Student: What is the target, and where is the site?

Tutor: It is a DUF4224 domain-containing protein from Cyanophyceae. The site spans helices, strands and loops, mixing hydrophobic side chains, glycines and glutamates. Every structure and outcome here is computed, with no experimental confirmation.

Student: The target sequence is: MQTKSPILYHDELEKAAIGGWLLSTAEIKHLIGVKPYCQKGSNIYTRGSWQFIKAGQIGGAIGWIVEKINHGNLTTSDEYK

Our starting antibody Fv, numbered sequentially along each chain, is: VH: QVQLVQSGAEVKKPGSSVKVSCKASGGSLYYHPISWVRQAPGQGLEWMGWILAADDYANYAQKFQGRVIITADESSNTAYMELNSLKSEDTAVYYCAKRASKEDIDDNNGIPLFFGIWGQGTMVTVSS VL: DIVLTQTPLSLPVSLGDQASISCRSSQSLLYNDGNNYLHWYLQKPGQSPKLLIYKASNRFSGVPDRFSGSGSGTDFTLKISRVEAEDLGVYFCSQEDLDFRATFGAGTKLELK

Here is the predicted structure of the unmutated complex.
């Protein structure tokens, strides 16, 4: 356990995004120092150059997919009609 | 390139159990959900569940809840699907599958919510 | 659960024909990122499914350009401009949601007349 500089976790997030890794909330907190959370009506947490998209559940906790920023809430169009 | 190799065909009696393995090579399964899909003879594909090895955590389709156990072993890089209380309608080919990664596609937009890699399938025959 | 309805279930063709296969979804598959999360697989006899088209219209690596996908929302089409012998088999449409739950159409068997 240790606090890492912001630059160090970008390499791991890059691997996760390219590889399509599914990460737990705890794993993301370990990497970036904060728990991801979503505002009401959103399935995405945004921090810096990164998005963390809710996907599935892991042991009752939210699973997350890591992406570089290029879209907002990811929901079907029917959910916004 | 990741490749998924499954265990061989099995013949089982009703009421018994089967456990199918899915070994990955060319990459780790650790952070990659591995899904299980089955196909009865002459029929379509039916999703059963998925496992994430990193957290030893599985999600199941409601139809199979209580009868299926999906596990993974990081040290052998292998996922497993066990189906209990077998019935004749469980006769099927069972596949493991992994979602495409962004390395496998040209489109960087969105999430690859589709299966890019499939195991070869395992025929399970349930008969008395 | 999202239901995918394919038509036709059987499509007899001669080699060189054009072929068209429909998939209708019970719910819109158009996400607010502008992508339609509907995919097409080909399964040849004795083989596992192989990905052909992802996100409605993108050809997967190695898929010939005679395959094209189109559609948006609830209605999707796969077209083969000139059927070759290697194209025979069963075509499935599919979707996977953010919980990684997948559903599949019943399949369309492309076969010689």
């Amino acid at each position: 356990m240790q606090t890492k500089s912001p630059i160090l976790y970008h390499d791991e997030l890059e691997k996760a995004a390219i590889g399509g890794w599914l990460l737990s909330t705890a794993e993301i907190k370990h990497l970036i120092g904060v728990k991801p959370y979503c505002q009401k009506g959103s399935n995405i947490y945004t921090r810096g150059s990164w998005q963390f998209i809710k996907a599935g559940q892991i042991g009752g906790a939210i699973g997350w997919i890591v992406e570089k920023i290029n879209h907002g809430n990811l929901t079907t169009s029917d959910e916004y009609k | 390139q990741v490749q998924l190799v499954q265990s061989g065909a099995e013949v089982k009696k009703p009421g018994s159990s089967v456990k199918v393995s899915c070994k990955a090579s060319g990459g780790s399964l650790y952070y990659h959900p591995i899904s299980w899909v089955r196909q009865a003879p002459g029929q379509g594909l039916e999703w059963m569940g998925w496992i994430l090895a990193a957290d030893d955590y599985a999600n199941y389709a409601q139809k199979f809840q209580g009868r299926v156990i999906i596990t993974a072993d990081e040290s052998s890089n292998t996922a497993y699907m066990e189906l209990n209380s077998l019935k004749s309608e469980d006769t099927a080919v069972y596949y493991c599958a992994k979602r495409a990664s962004k390395e496998d596609i040209d489109d960087n937009n969105g999430i690859p919510l589709f299966f890019g890699i499939w195991g070869q399938g395992t025929m399970v025959t349930v008969s008395s | 659960d999202i239901v995918l309805t394919q038509t036709p279930l059987s499509l007899p063709v001669s080699l060189g024909d054009q072929a068209s296969i429909s998939c209708r979804s019970s719910q819109s598959l158009l996400y607010n990122d502008g992508n339609n999360y509907l995919h097409w697989y080909l399964q040849k006899p004795g083989q596992s499914p192989k990905l052909l088209i992802y996100k409605a219209s993108n050809r997967f690596s190695g898929v010939p350009d005679r395959f094209s996908g189109s559609g948006s929302g609830t209605d999707f089409t796969l077209k083969i401009s000139r059927v070759e012998a290697e194209d025979l088999g069963v075509y499935f449409c599919s979707q996977e949601d953010l919980d990684f739950r997948a559903t599949f159409g019943a399949g369309t068997k492309l076969e010689l007349k």

What happens with heavy-chain Tyr31 to Phe and Leu52 to Phe, plus light-chain Leu30 to Ser and Leu98 to Thr?

Tutor: Heavy-chain Tyr31 lies against target Trp21 and Leu23, and heavy-chain Leu52 against target Leu22 and Ile58. The light-chain leucines form backbone hydrogen bonds with target Ser77 and Gly56, respectively. Predicted binding is reduced, so the start remains the reference, our best design so far. No reliable pose emerges to explain why.

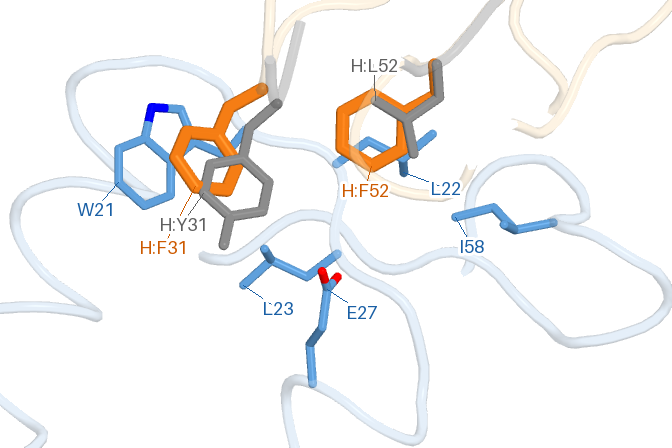
Heavy-chain Tyr31 to Phe and Leu52 to Phe, overlaid on the reference pose, with old side chains gray, new ones orange, and target residues including Trp21, Leu22 and Ile58 blue. Only one of the repeated predictions is pictured each time, with dashes for its possible hydrogen bonds; the text goes by what most predictions agree on, which may be fewer bonds.

Student: And heavy-chain Tyr30 to Lys, Asp55 to Lys and Asn108 to Lys?

Tutor: Tyr30 makes no stable contact, Asn108 grazes target Asn70, and Asp55, in CDR-H2, touches target Ile58 near the similarly charged Glu27. Predicted affinity increases, making this the reference. Heavy-chain Lys55 keeps the Ile58 contact and forms a salt bridge with Glu27, while the other new lysines make no lasting contact. Turning repulsion into attraction is the likeliest reason, though no mutant isolates it.

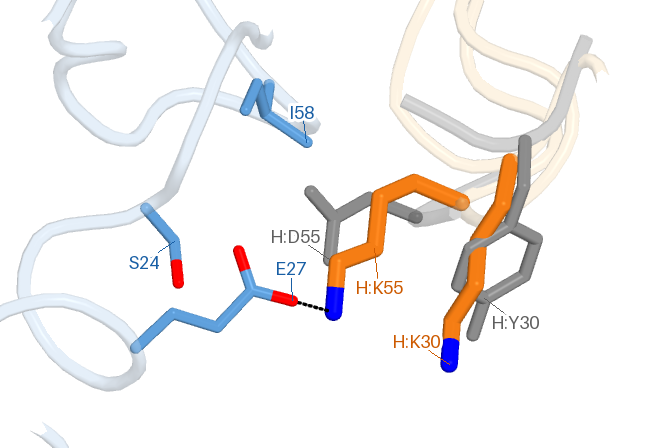
Heavy-chain Asp55 to Lys and Tyr30 to Lys, with target Ser24, Glu27 and Ile58.

Student: What about heavy-chain Tyr31 to Asn, Pro33 to Glu and Asn109 to Ser, with light-chain Tyr31 to Leu?

Tutor: In that order, the old residues meet target Trp21 and Leu23, Leu22, Asn70 faintly, and Thr76. This mutant is predicted to bind far more weakly. Its placement is uncertain, but losing an aromatic ring and putting a charge beside target Leu22 may suit that hydrophobic patch poorly.

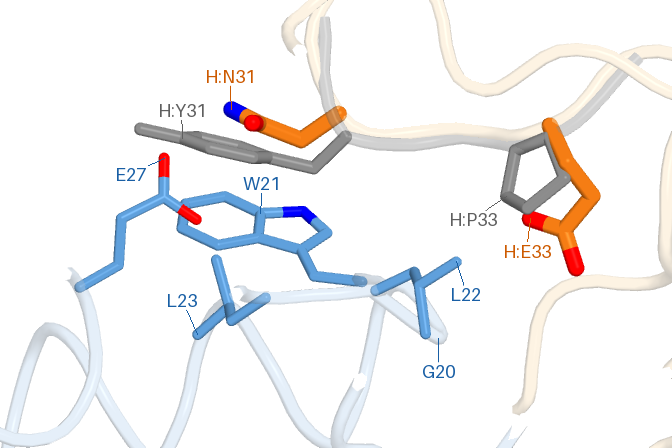
Heavy-chain Tyr31 to Asn and Pro33 to Glu, overlaid on the reference pose by target Trp21, Leu22 and Leu23.

Student: Take heavy-chain Glu103 to Gln and Ile111 to Thr, with light-chain Tyr31 to Leu.

Tutor: In CDR-H3, Glu103 rests on target Ile18, and Ile111 on target Ile53 and Ile65. The tyrosine meets target Thr76. Predicted affinity decreases. Without a dependable pose, I can only suggest that the smaller, polar threonine covers the target's isoleucines less well.

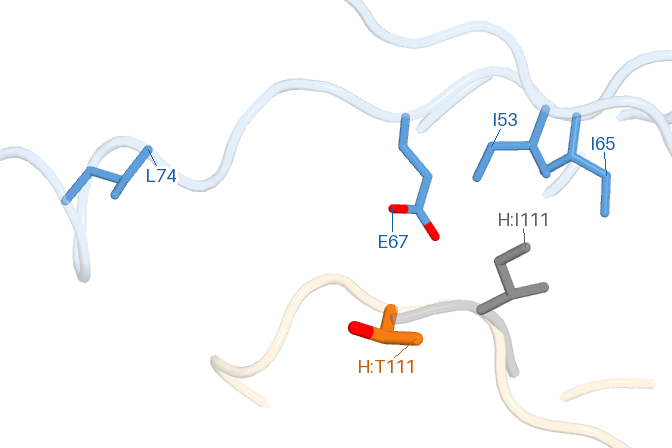
Heavy-chain Ile111 to Thr, with target Ile53 and Ile65.

Student: Suppose heavy-chain Tyr31, Lys55 and Tyr57 all go to Arg, and light-chain Leu98 to Thr?

Tutor: Tyr31 covers target Trp21 and Leu23, Lys55 pairs with target Glu27, Tyr57 lies over target Ile58 and Gly59, and Leu98 contacts target Gly56 and Thr76. The combination is predicted to be very damaging. The geometry is unresolved, but arginine may substitute poorly for rings on nonpolar surfaces.

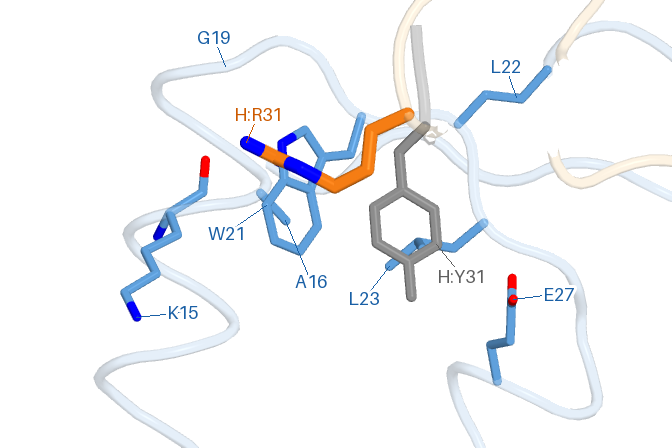
Heavy-chain Tyr31 to Arg, overlaid on the reference pose by target Trp21, Leu23 and Glu27.

Student: How about heavy-chain Pro33 to Ile, Leu52 to His, Ser101 to Thr and Lys108 back to Asn?

Tutor: Pro33 and Leu52 both touch target Leu22, Ser101 hydrogen-bonds to the backbone of target Ile18, and Lys108 has no regular partner. Predicted binding is greatly improved, and this becomes the reference. Heavy-chain His52 still fits against target Leu22 and Ile58 and adds a hydrogen bond to the Leu22 backbone. Heavy-chain Thr101 settles on target Gly19, while heavy-chain Ile33 only brushes Leu22 and heavy-chain His32 and Trp50 lose contacts. Histidine may help by offering both a flat packing surface and a polar nitrogen, but the substitutions share the credit.

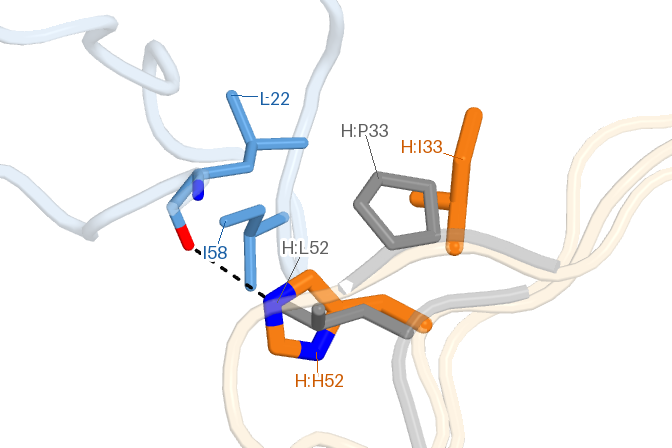
Heavy-chain Leu52 to His and Pro33 to Ile, with target Leu22 and Ile58.

Student: And heavy-chain Tyr57 to Lys, with light-chain Leu30 to Val, Asp99 to Glu and Phe100 to Tyr?

Tutor: Phe100, in CDR-L3, nestles among target Leu22, Ala55, Gly56 and Ile65. Tyr57 covers target Ile58 and Gly59, and the others make little contact. Predicted affinity decreases sharply. No clear pose results, though a hydroxyl may be unwelcome in that largely nonpolar cluster.

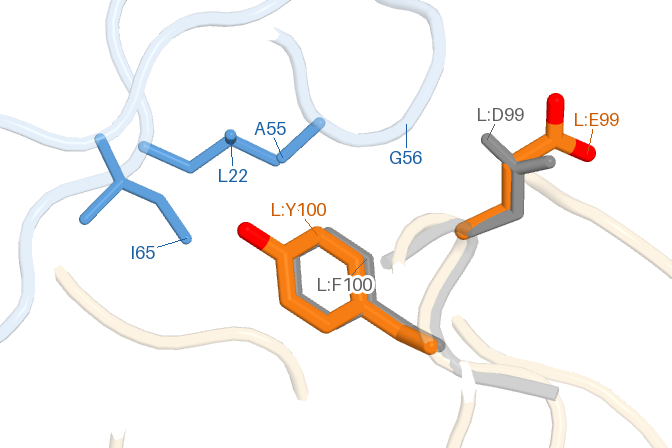
Light-chain Phe100 to Tyr and Asp99 to Glu, overlaid on the reference pose by target Leu22, Gly56 and Ile65.

Student: What of heavy-chain Lys55 to Val and Lys102 to Phe, with light-chain Phe100 to Ser?

Tutor: The lysines form salt bridges with target Glu27 and Glu67, respectively, and Phe100 occupies that cluster. This is expected to reduce affinity greatly. The complex is uncertain, but removing both charges and the light-chain ring could account for it.

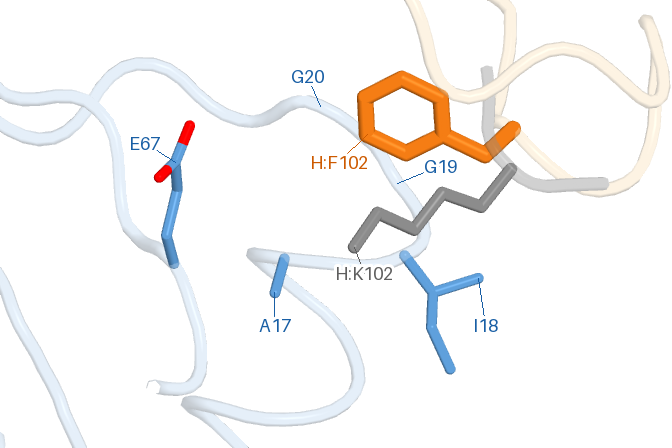
Heavy-chain Lys102 to Phe, with target Ile18 and Glu67.

Student: Consider heavy-chain Tyr31 to Arg and Thr101 to Asp, with light-chain Leu30 to Thr and Asp33 to Asn.

Tutor: Tyr31 sits on target Trp21 and Leu23, Thr101 on target Gly19, and Asp33 on target Leu74. Leu30 lacks a consistent partner. Predicted binding is much reduced, with no trustworthy pose. Losing the tyrosine's packing is again a plausible cause.

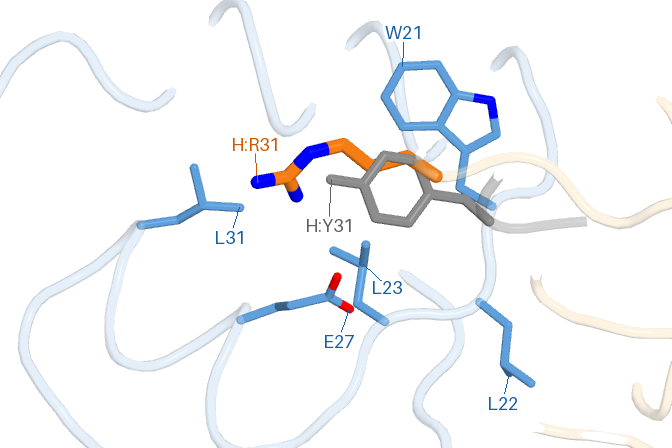
Heavy-chain Tyr31 to Arg, with target Trp21, Leu23 and Glu27.

Student: What about heavy-chain Thr101 to Ser and Lys102 to Tyr, with light-chain Phe100 to Leu?

Tutor: Thr101 touches target Gly19, Lys102 engages target Ile18 and Glu67, and Phe100 reaches target Leu22 and Ile65. The mutant is predicted to bind much more weakly and cannot be placed reliably. Perhaps the salt bridge is missed, or leucine cannot match the ring's shape.

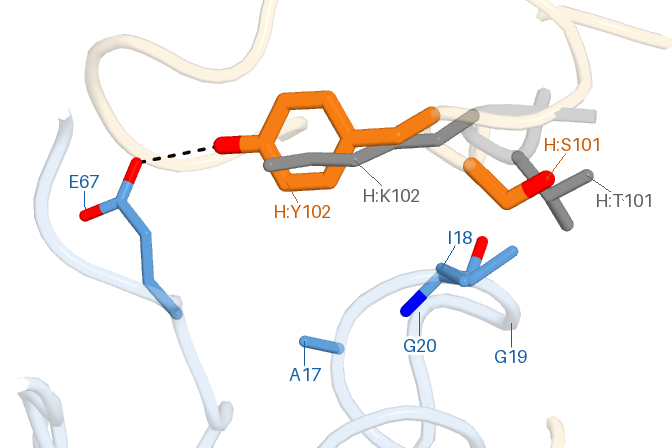
Heavy-chain Lys102 to Tyr and Thr101 to Ser, with target Ile18, Gly19 and Glu67.

Student: And heavy-chain His32 to Gly with light-chain Phe100 to Gln?

Tutor: His32 skims target Gly19 through Trp21, while Phe100 sits in its nonpolar cluster. The pair is predicted to be highly damaging. No firm structure shows why, but glutamine may sacrifice hydrophobic packing, and glycine may loosen CDR-H1.

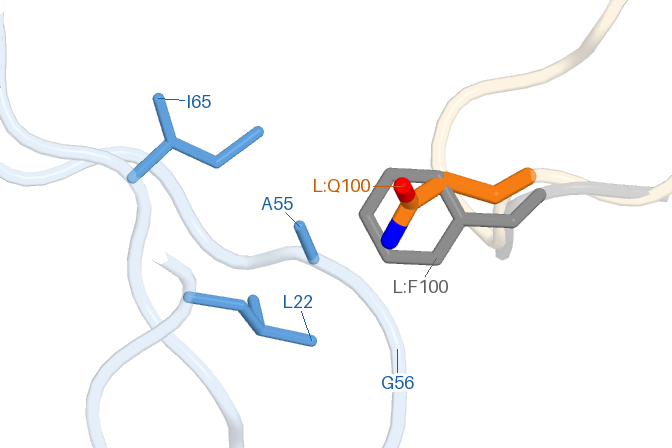
Light-chain Phe100 to Gln, overlaid on the reference pose by target Leu22, Ala55 and Ile65.

Student: How do heavy-chain Arg99 to Met and Lys102 to Leu fare with light-chain Tyr31 to Lys?

Tutor: Arg99 hydrogen-bonds to the backbone of target Gly20, Lys102 pairs with target Glu67, and this tyrosine currently has no stable contact. Predicted affinity decreases steeply. The pose is unsettled, but neither methionine nor leucine can supply those polar side-chain interactions, which probably matters.

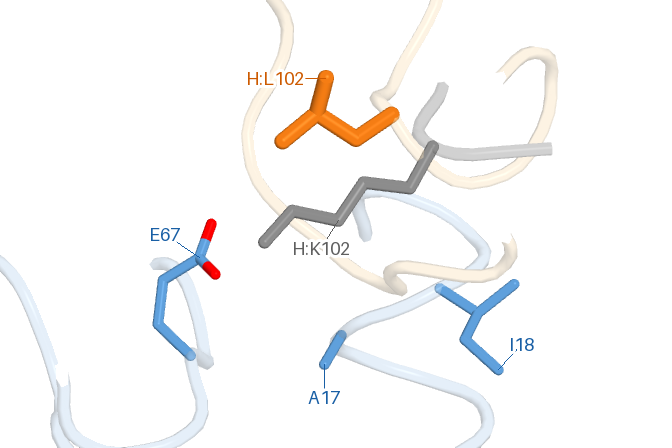
Heavy-chain Lys102 to Leu, overlaid on the reference pose by target Ile18 and Glu67.

Student: Take heavy-chain Tyr31 to Leu and Thr101 to Val, with light-chain Leu98 to Met and Asp99 to Val.

Tutor: The heavy-chain pair contacts target Gly19 and Trp21 through Leu23. Leu98 shares a backbone hydrogen bond with target Gly56, which Asp99 grazes. Predicted binding is strongly reduced, leaving no credible pose. Hydrophobicity alone may be insufficient at heavy-chain position 31, though the other substitutions confound that reading.

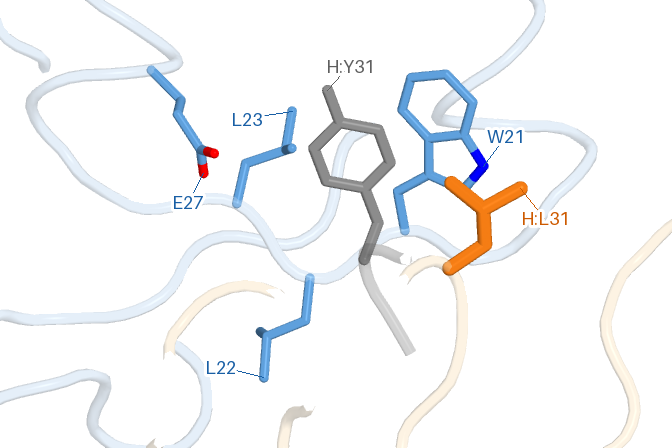
Heavy-chain Tyr31 to Leu, overlaid on the reference pose by target Trp21 and Leu23.

Student: What about heavy-chain Trp50 to Phe and Lys55 to Arg, with light-chain Tyr31 to Val and Asn32 to Asp?

Tutor: Lys55 bridges to target Glu27. Trp50 brushes target Gly56 and Gln57, Asn32 brushes target Leu74 and Ser77, and Tyr31 has no fixed partner. These substitutions are expected to reduce affinity severely. No convincing pose emerges, and since arginine keeps the charge, the old contacts do not explain the loss.

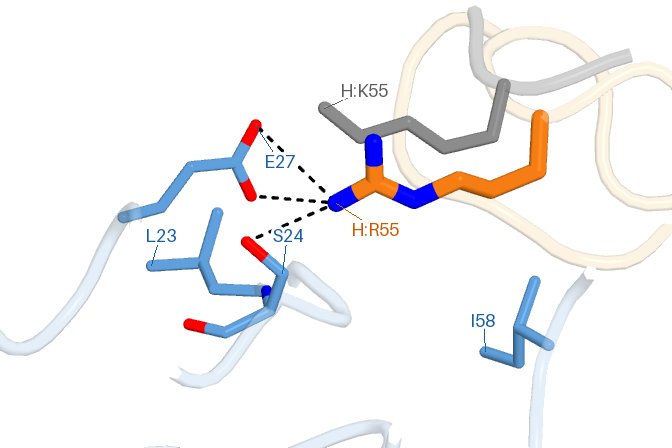
Heavy-chain Lys55 to Arg, with target Glu27 and Ile58.

Student: And heavy-chain Tyr57 to Leu and Ile111 to Phe, with light-chain Tyr31 to Asn and Asp33 to Tyr?

Tutor: Tyr57 covers target Ile58 and Gly59, and Ile111 meets target Ile53, Ile65 and Glu67. Of the light-chain pair, only Asp33 holds a contact, with target Leu74. Predicted binding is reduced. The pose shifts: heavy-chain Phe111 moves to target Thr76 and Glu79, and the new light-chain residues hydrogen-bond to the target backbone at Ser42, Asn43 and Lys81. CDR-L3 loses its bond to target Gly56 and its contact with Ile65. The new interactions apparently fail to repay those displaced.

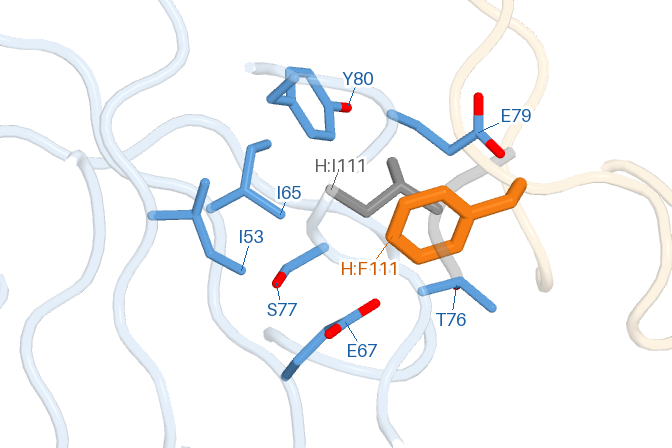
Heavy-chain Ile111 to Phe, with target Ile53, Ile65, Thr76 and Glu79.

Student: Consider heavy-chain Lys102 to Arg, with light-chain Asp33 to Glu, Tyr37 to Phe and Asp99 to Asn.

Tutor: Lys102 engages target Ile18 and Glu67, Asp33 touches target Leu74, and the others make little or no contact. This mutant is predicted to bind more weakly. Arginine preserves the salt bridge, but the pose shifts, light-chain Glu33 leaves Leu74, and light-chain Phe100 loses target Gly56. Conserving charge seems not to guarantee the fit.

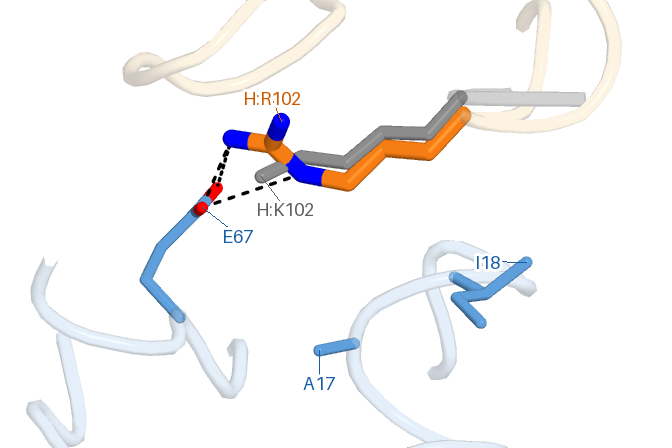
Heavy-chain Lys102 to Arg, with target Ile18 and Glu67.

Student: What happens with heavy-chain Ala53 to Gln and Ala54 to Ser?

Tutor: Neither CDR-H2 alanine consistently touches the target. The pair is predicted to be advantageous and joins the reference. The new residues make no stable contact either, but heavy-chain Tyr31 now reaches target Glu27, heavy-chain His32 regains a hydrogen bond to target Gly19, and heavy-chain Trp50 returns to target Leu22. An indirect effect on loop shape is possible.

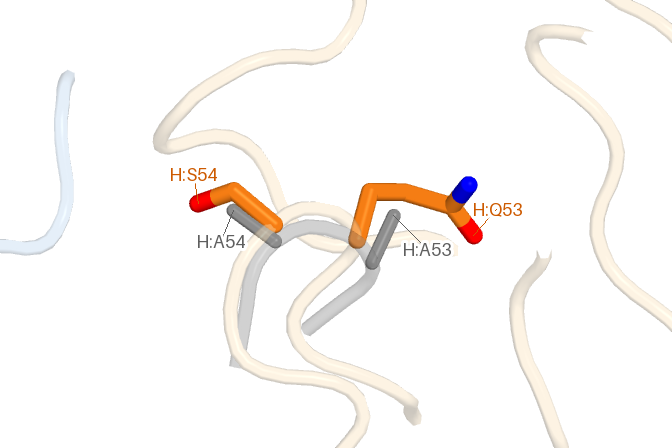
Heavy-chain Ala53 to Gln and Ala54 to Ser, with no target residue close enough to draw.

Student: And heavy-chain Tyr31 to Trp, Tyr57 to Ser and Ile111 to Tyr, with light-chain Leu98 to Gln?

Tutor: Tyr31 lies against target Trp21, Leu23 and Glu27, and Tyr57 against target Ile58 and Gly59. Ile111 and Leu98 between them cover target Ile53, Ile65 and Leu74. Predicted affinity decreases greatly. The arrangement is unclear, but larger rings may crowd the interface while the polar replacements give up packing.

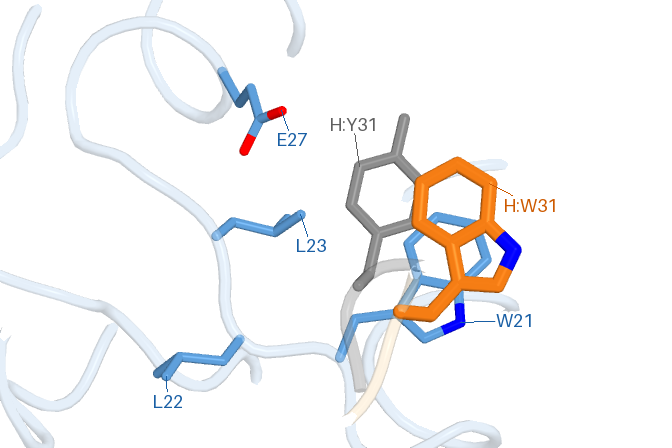
Heavy-chain Tyr31 to Trp, overlaid on the reference pose by target Trp21, Leu23 and Glu27.

Student: Which design is best overall?

Tutor: The one carrying heavy-chain Tyr30 to Lys, Pro33 to Ile, Leu52 to His, Ala53 to Gln, Ala54 to Ser, Asp55 to Lys and Ser101 to Thr, with the light chain unchanged. It is predicted to bind far more tightly than the start, through a confidently modelled interface.

Its sequence is: VH: QVQLVQSGAEVKKPGSSVKVSCKASGGSLKYHIISWVRQAPGQGLEWMGWIHQSKDYANYAQKFQGRVIITADESSNTAYMELNSLKSEDTAVYYCAKRATKEDIDDNNGIPLFFGIWGQGTMVTVSS VL: DIVLTQTPLSLPVSLGDQASISCRSSQSLLYNDGNNYLHWYLQKPGQSPKLLIYKASNRFSGVPDRFSGSGSGTDFTLKISRVEAEDLGVYFCSQEDLDFRATFGAGTKLELK

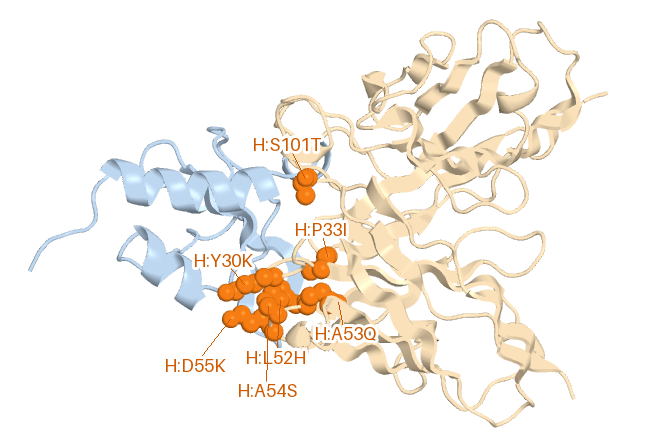
The final complex, with the target pale blue, the binder pale orange, and side chains differing from the start as orange spheres.

Student: So what does this target want from a binder?

Tutor: Substitutions come in groups here, so individual preferences are inferences. The predictions favor lysines at heavy-chain 55 and 102, facing target Glu27 and Glu67. They favor rings on the nonpolar patches: heavy-chain Tyr31 on target Trp21 and Leu23, heavy-chain Tyr57 on target Ile58, and light-chain Phe100 between target Leu22 and Ile65, with the aliphatic heavy-chain Ile111 also covering Ile65.

They also favor hydrogen bonds to the target's backbone, from the side chains of heavy-chain His32, His52 and Arg99 and from the backbones of heavy-chain Tyr31 and Lys102 and light-chain Leu98. They argue against an acid beside target Glu27, removing either salt bridge, replacing those aromatic residues even with similar ones, or making heavy-chain 111 polar or bulky.